Designing a minibinder against the bacterial protein YedF

The starting design is a helical minibinder of 92 residues that rests its first and third helices against YedF, a sulfurtransferase-like selenium metabolism protein. Every structure and binding outcome here is predicted by computation, and none is measured.

Target sequence: MEKEKQSVVNITSDKMGRGDDDLGGILMQSFVNTLIKLDPIPSKIIFYNSAVTLCIESSPVVDSLKELENKGVELLICGTCADFFDIKDKIGAGTISNMYTILETLNSADRVITP

Starting binder sequence: QDAYEEYYIRQFRRILRRLYGIEIDEDDDDAMEEVLEELAESDSPFAEYFRNFLRFYRRYRRRRRGGSGEGEDEEESEAARRRRRRRRRRRQ

Backbone model:
Amino acid sequence: MEKEKQSVVNITSDKMGRGDDDLGGILMQSFVNTLIKLDPIPSKIIFYNSAVTLCIESSPVVDSLKELENKGVELLICGTCADFFDIKDKIGAGTISNMYTILETLNSADRVITP
Amino acid sequence: QDAYEEYYIRQFRRILRRLYGIEIDEDDDDAMEEVLEELAESDSPFAEYFRNFLRFYRRYRRRRRGGSGEGEDEEESEAARRRRRRRRRRRQ
């Protein structure tokens, strides 16, 4: 059996790209919603820095993230970052992880997409 | 958590002003929802963004007990939205 290629999405901010923060917010929501339709769908999504705030219950994208989880996508949340933003008790989608697991995931990926 | 909800509402209000020149009173939740419904159904390249925000905004209103005091469930709201869209299509 040939091994499946694994795409990992590495989300490093709550805004996609640099420049205008309002457009960046719009683009990040579009990016997350579009991931649901991607074929092949990524196997894992990593969230660190301000990106962890996308994973909270009150996030505009929480339903989309839950849908990705239901489709088998693993959502990994930087624990240190979640502590910094004080959102551990507010997570609506994803699993708290650590820097070692995150780096191992990135290091073993066949592709890394960073929006 | 309430701070993050207010952050997203403020961002959305800014986007409405910047893209369409629309300003809605902070206490007029019905007007905000109606604008979101129109934009979510429009041909705008941002229609999906507004659709997602419409869902967010409805949850936000429910957490605050809706501001209007109505305790309707999600099902009733969806039915009302479908009827409203049908009427607009027939008029256009």

On binder helix 1, Y4 nestles among target T53, I56 and I87, Y7 hydrogen-bonds to target K15, and Y8 leans on target P60. Further along, R14 and R18 form salt bridges with the acidic patch of target D20 and D22. Binder I15, F46 and Y49 gather around target I26. On helix 3, F56 covers target S58 and P60, while R55 and R59 pair with target D63. Each variant is built on the best design so far, called the reference, and compared with it.

1. Is Q1E a predicted gain or a loss for binding? Seemingly neither. At the binder's N-terminal tip, Q1 only grazes target S58 and K90, and glutamate finds no lasting partner despite its negative charge. The starting design remains the reference.

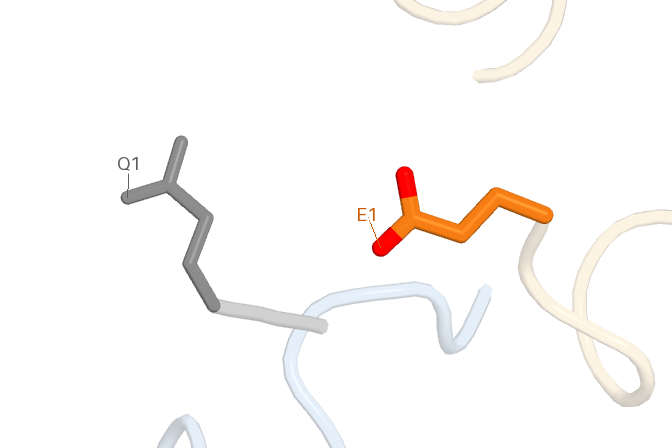
Q1E, with the old binder overlaid on the new pose and no target residue near enough to draw; close-ups show the old side chain in gray, the new in orange and target residues in blue. Here and below, any dashes link polar atoms that lie close in one sampled model; the text goes by what most predictions agree on, which may be fewer bonds.

2. Does Y8R make a better, worse or equivalent binder? A far worse one, by prediction. Y8 on helix 1 lies against target P60, and with arginine there the binder cannot be placed reliably. An aromatic ring suits the nonpolar ring of proline, so a flexible, charged side chain is probably a poor substitute. Y8 stays.

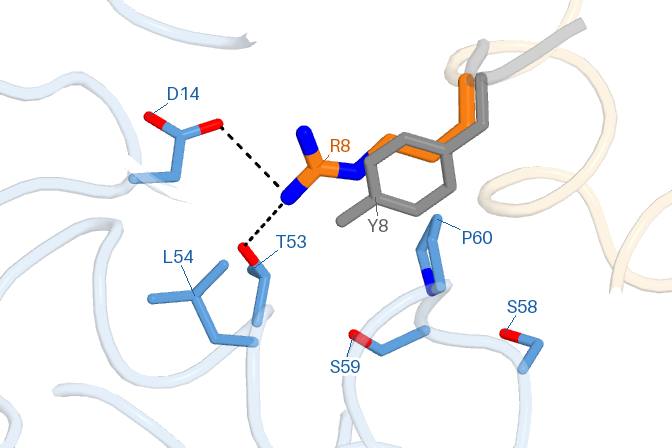
Y8R beside target D14, T53, L54, S58, S59 and P60.

3. After R63Y, is the binder expected to attach better? No, about as before. R63 on helix 3 brushes target E57 and S58, and tyrosine makes no consistent contact. Binder E48 also stops resting on target N33, at no evident cost. The mutation is set aside.

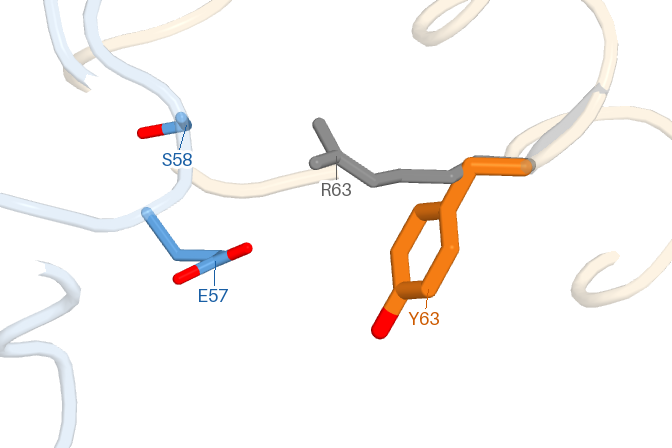
R63Y near target E57 and S58.

4. Does Q1N gain or lose affinity? Neither; computed affinity is essentially unchanged. The shorter amide gives up the faint contact with target S58 and K90. As with glutamate, the result suggests that this end of the chain contributes little, and Q1 stays.

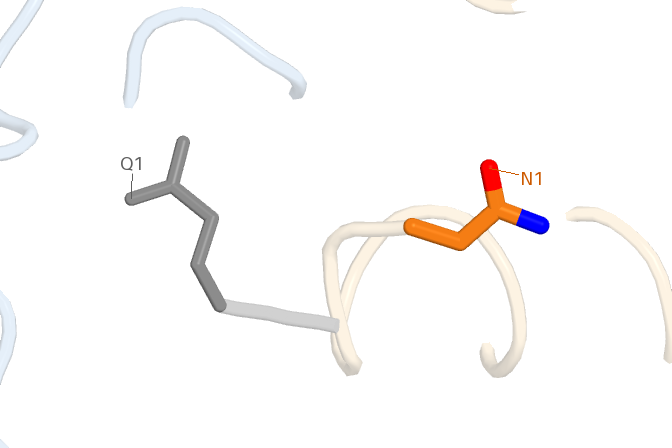
Q1N, with the old binder overlaid on the new pose and no target residue within drawing range.

5. Does the variant with R14Q and I15F bind more tightly than the reference? No, it is modelled to bind less tightly. On helix 1, Q14 still touches target D22 but lacks the arginine's salt bridge. F15 keeps the isoleucine's contact with target I26 but not with D22. Elsewhere, binder Q11 gains a hydrogen bond to target Q29, and binder E48 trades target N33 for a salt bridge with target K37. The lost charge pair is a plausible cause, though the bulkier F15 could also be responsible. Neither mutation is kept.

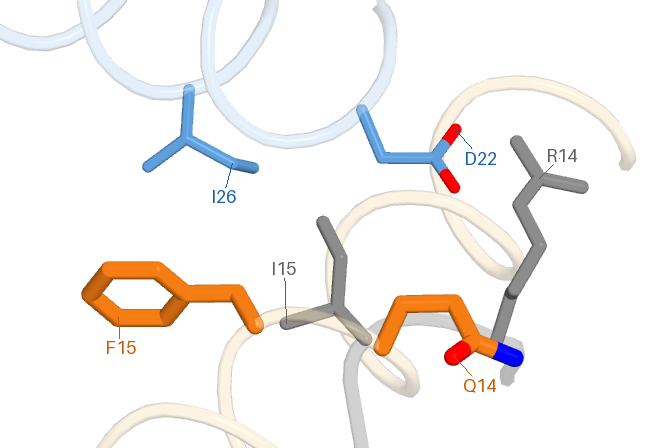
R14Q and I15F with target D22 and I26.

6. Is F12A a gain or a loss for binding? Seemingly a gain, as predicted by the model. Neither side chain at this helix 1 position holds a contact with the target, and binder E48 loses its contact with target N33, so the contacts do not explain the result. Removing a bulky ring may let the binder's helices settle differently. F12A joins the reference.

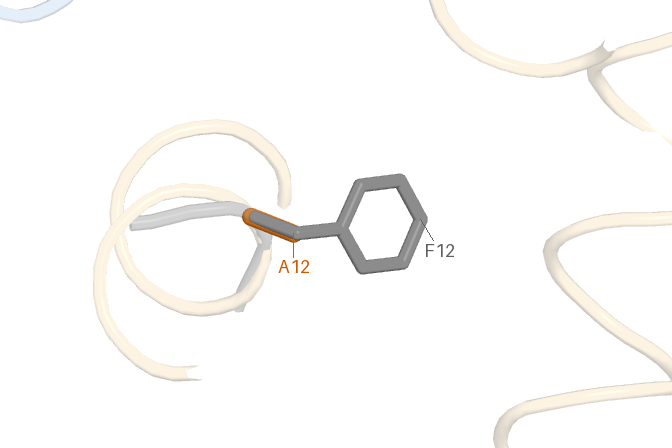
F12A, with no target residue close enough to show.

7. Do E37D and F46Y together make a better, worse or equivalent binder? An equivalent one, by computation. Position 37 on helix 2 has no stable target partner with either acid. In the binder's loop, Y46 meets target I26 as F46 does, presumably because the ring is preserved. The reference is unchanged.

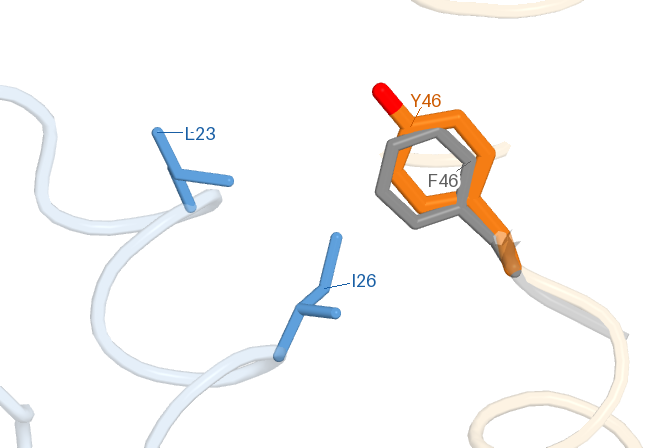
F46Y beside target L23 and I26.

8. After F53M, does the binder attach better? Yes, it is predicted to attach better. F53 on helix 3 makes no lasting target contact, whereas methionine reaches target P60. Relative to the reference, binder E48 gains a hydrogen bond to target N33, and binder N52 gains bonds to target Q29 and N33. The flexible, nonpolar chain may fit where a rigid ring cannot, seating the helix more snugly. F53M is carried forward with F12A.

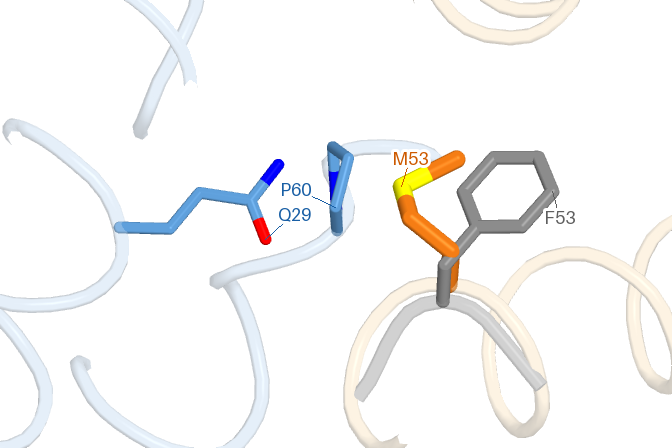
F53M with target Q29 and P60.

9. Does F46Y alone gain or lose affinity? Neither; expected affinity is about the same. Either ring at this loop position lies against target I26, and the added hydroxyl finds no steady hydrogen bond to the target. F46 stays.

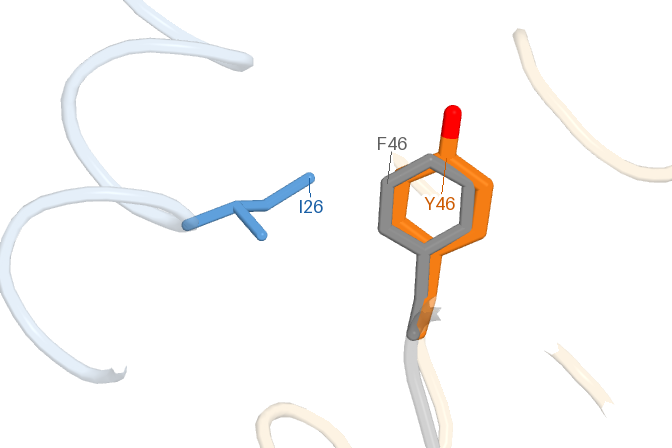
F46Y next to target I26.

10. Does the variant with Y4F and Y49A bind more tightly than the reference? No, less tightly in the prediction. On helix 1, F4 still sits among target T53, I56 and I87 but, lacking a hydroxyl, loses the hydrogen bond to the backbone of target F85. On helix 3, Y49 covers target I26 and Q29, which alanine scarcely reaches. Binder Y8 picks up contacts with target T53 and S59, but binder E48 and N52 lose hydrogen bonds and M53 leaves target P60. Helix 3 appears to loosen, although the cost cannot be assigned to either mutation alone. Both tyrosines stay.

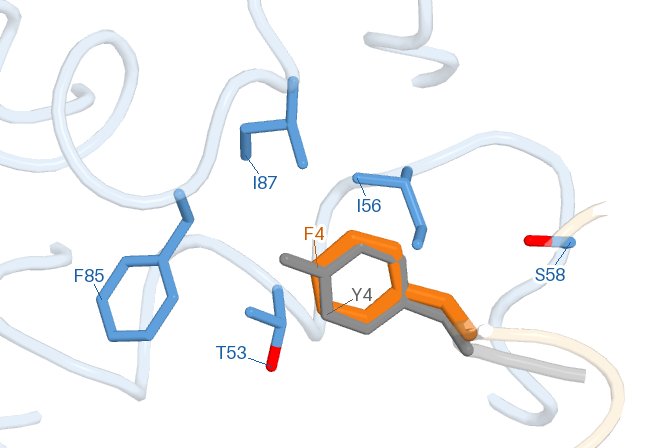
Y4F among target T53, I56, S58, F85 and I87.

11. Is F56M a predicted gain or a loss for binding? Seemingly a wash. F56 on helix 3 spans target S58 and P60, and methionine keeps only the proline. Meanwhile, binder Y8 hydrogen-bonds to target T53, binder N52 meets target P60, and binder R55 pairs with target D63, which may offset the missing ring. The reference keeps F56.

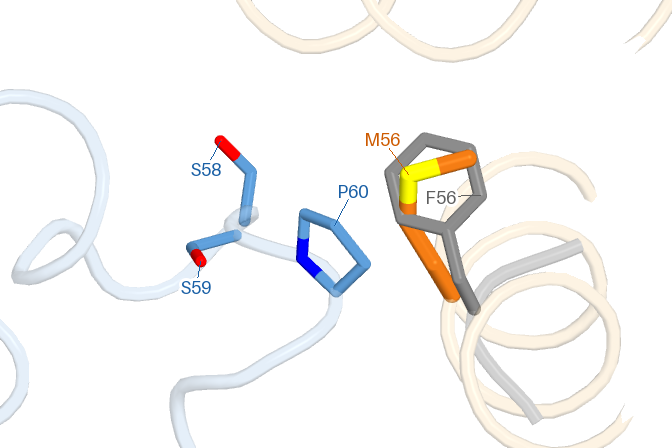
F56M beside target S58, S59 and P60.

12. Does L19S make a better, worse or equivalent binder? A worse one, as modelled. Neither leucine nor serine at this helix 1 position touches the target consistently, so direct contacts offer no explanation. Leucine may support the binder's own fold, which a small polar residue with less helical tendency would do poorly. L19 stays.

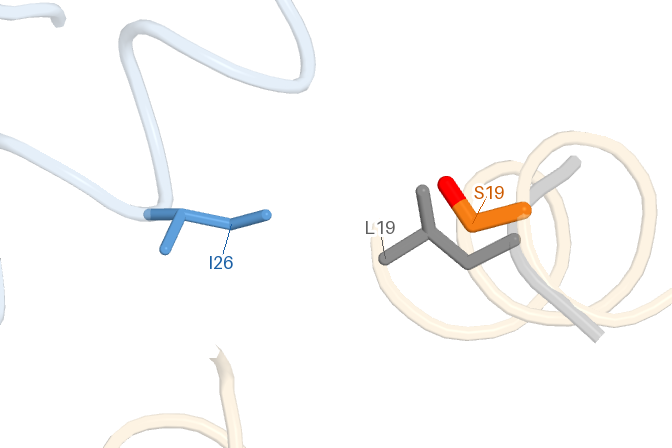
L19S near target I26.

13. After F46Y and F56M together, is the binder expected to attach better? No, about as before. Y46 in the loop holds on to target I26, M56 on helix 3 keeps target P60 but not S58, and binder N52 also reaches that proline. Mutations that are neutral separately remain neutral together, and neither is adopted.

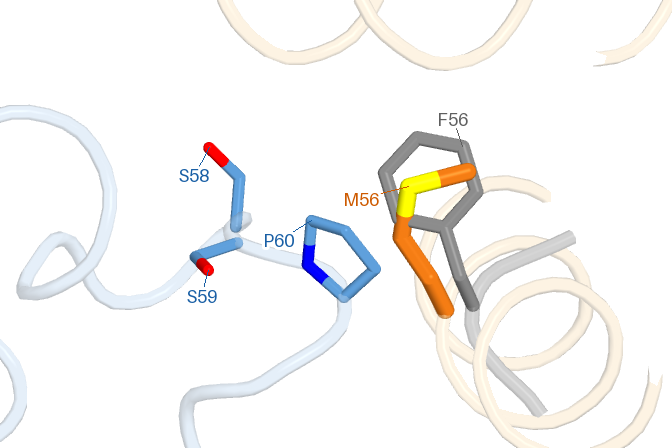
F56M with target S58, S59 and P60.

14. Does R83A gain or lose affinity? Neither; predicted affinity holds level. This position is in the arginine-rich helix 4, where neither the old nor the new residue engages the target. One charge fewer away from the interface seems to matter little, and the reference stands.

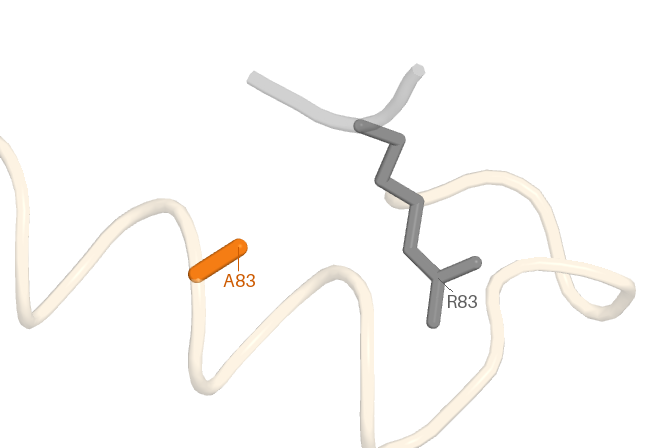
R83A, with the old binder overlaid on the new pose and no target residue near enough to appear.

15. Does the R14Y variant bind more tightly than the reference? No, it is computed to bind far less tightly. R14 on helix 1 lies along target D22 and forms a salt bridge with it, while the tyrosine variant has no dependable placement on the target. Glutamine also removes the charge, with a milder loss alongside I15F on an earlier reference, so the bulky ring may add a penalty of its own. R14 stays.

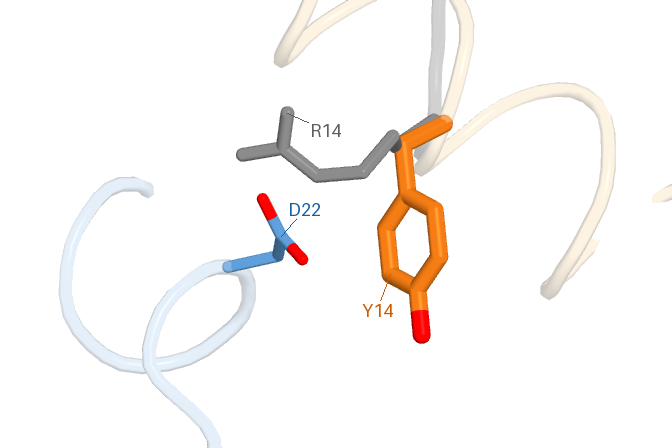
R14Y beside target D22.

16. Are E5A and R10A together a predicted gain or a loss for binding? Seemingly a gain. Both are on helix 1, where E5 presses against target S58 and alanine only skims it. Position 10 has no regular target contact before or after. Binder F56 extends onto target S59, while binder E48 loses its hydrogen bond to target N33. Alanine may stabilize the helix or make room for the target's loop, though this variant cannot separate the two mutations. Both enter the reference.

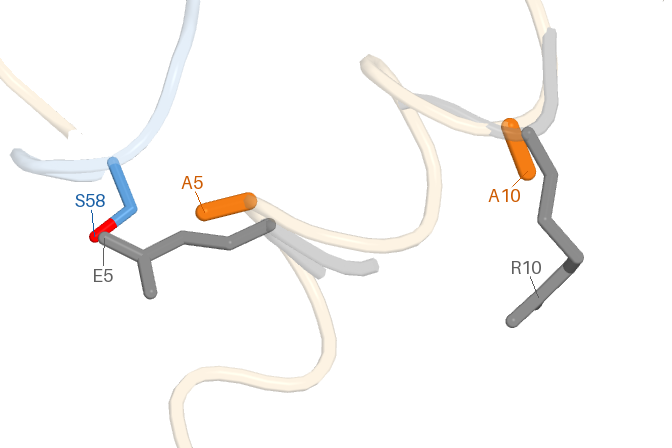
E5A and R10A with target S58.

17. Does A5E make a better, worse or equivalent binder? A worse one, by prediction. The restored glutamate on helix 1 again presses on target S58, and binder E48 regains target N33, but binder F56 slips off target S59. Because A10 remains, this isolates a benefit of alanine over glutamate at position 5. The larger, charged side chain may crowd the target's loop, showing that a contact need not be favorable. A5 stays.

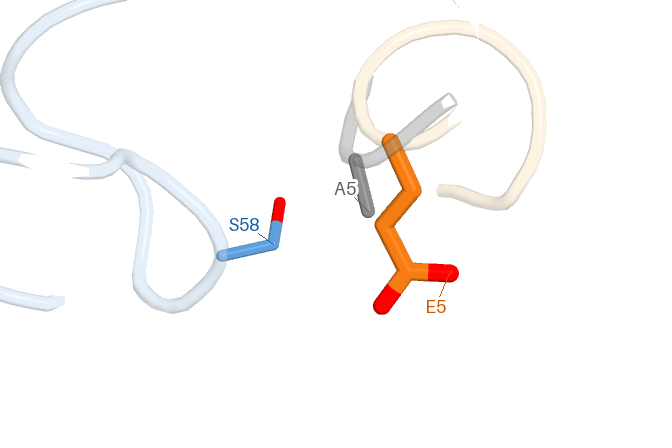
A5E next to target S58.

18. After F56H, does the binder attach better? No, it is expected to attach less well. F56 on helix 3 lies across target S58, S59 and P60. Histidine keeps the proline contact and hydrogen-bonds to the backbone of target S58, but no longer covers the serines. Added hydrogen bonds from binder Y8 and E48 do not make up the difference. Since methionine is tolerated on an earlier reference, this site probably favors nonpolar surface more than a ring as such. F56 stays.

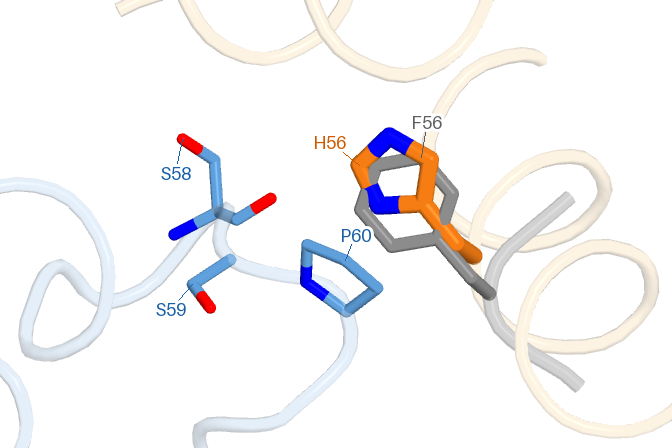
F56H beside target S58, S59 and P60.

19. Does Y7E gain or lose affinity? It loses predicted affinity. Y7 on helix 1 hydrogen-bonds to target D14 and K15, and glutamate holds neither. It may be too short to reach them, and its charge may be repelled by target D14. Y7 stays.

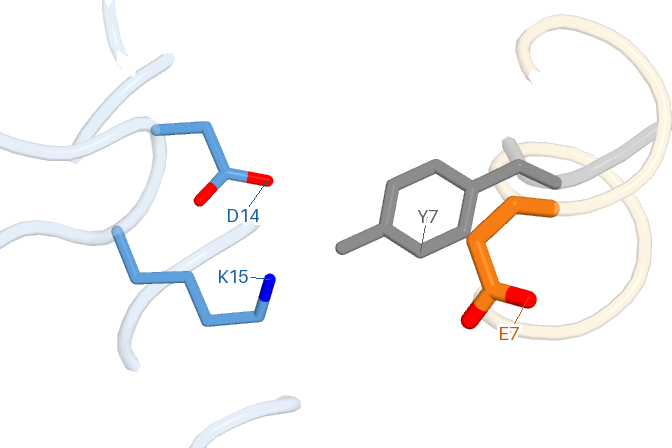
Y7E with target D14 and K15.

The best design overall comes from variant 16 and carries E5A, R10A, F12A and F53M. It is predicted to bind far better than the starting design, with a confidently modelled interface.

Final binder sequence: QDAYAEYYIAQARRILRRLYGIEIDEDDDDAMEEVLEELAESDSPFAEYFRNMLRFYRRYRRRRRGGSGEGEDEEESEAARRRRRRRRRRRQ

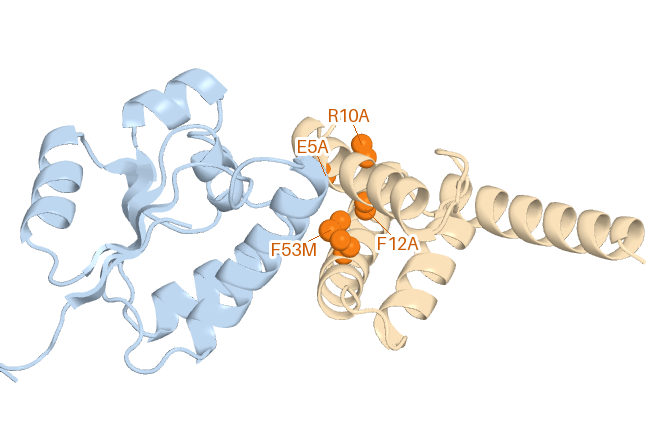
The whole final complex, with the target in pale blue, the binder in pale orange and the side chains that differ from the start as orange spheres.

The predictions favor a binder that covers the target's S58 to P60 loop with nonpolar surface: tyrosine at binder position 8, methionine at 53, and phenylalanine at 56, where methionine also appears acceptable. Beside that loop, binder position 5 does better with alanine than glutamate. Around target I26, the favored design places I15, Y49 and either phenylalanine or tyrosine at 46, while binder Y4 fits among target T53, I56 and I87 and bonds to the backbone of target F85. The evidence for binder Y4, I15 and Y49 comes only from contacts and paired mutations.

For the polar contacts, the predictions favor arginine at binder position 14 facing target D22, and tyrosine at 7 reaching target D14 and K15. Binder R18 and R59 add salt bridges, and E48 and N52 add hydrogen bonds, though none of these is tested by mutation. Behind the interface, alanine is preferred to phenylalanine at 12 and leucine to serine at 19, while the changes tried at 1, 37, 63 and 83 make little difference. The mutations predicted to be most worth avoiding are Y8R and R14Y, followed by glutamate at 5 or 7, serine at 19 and histidine at 56.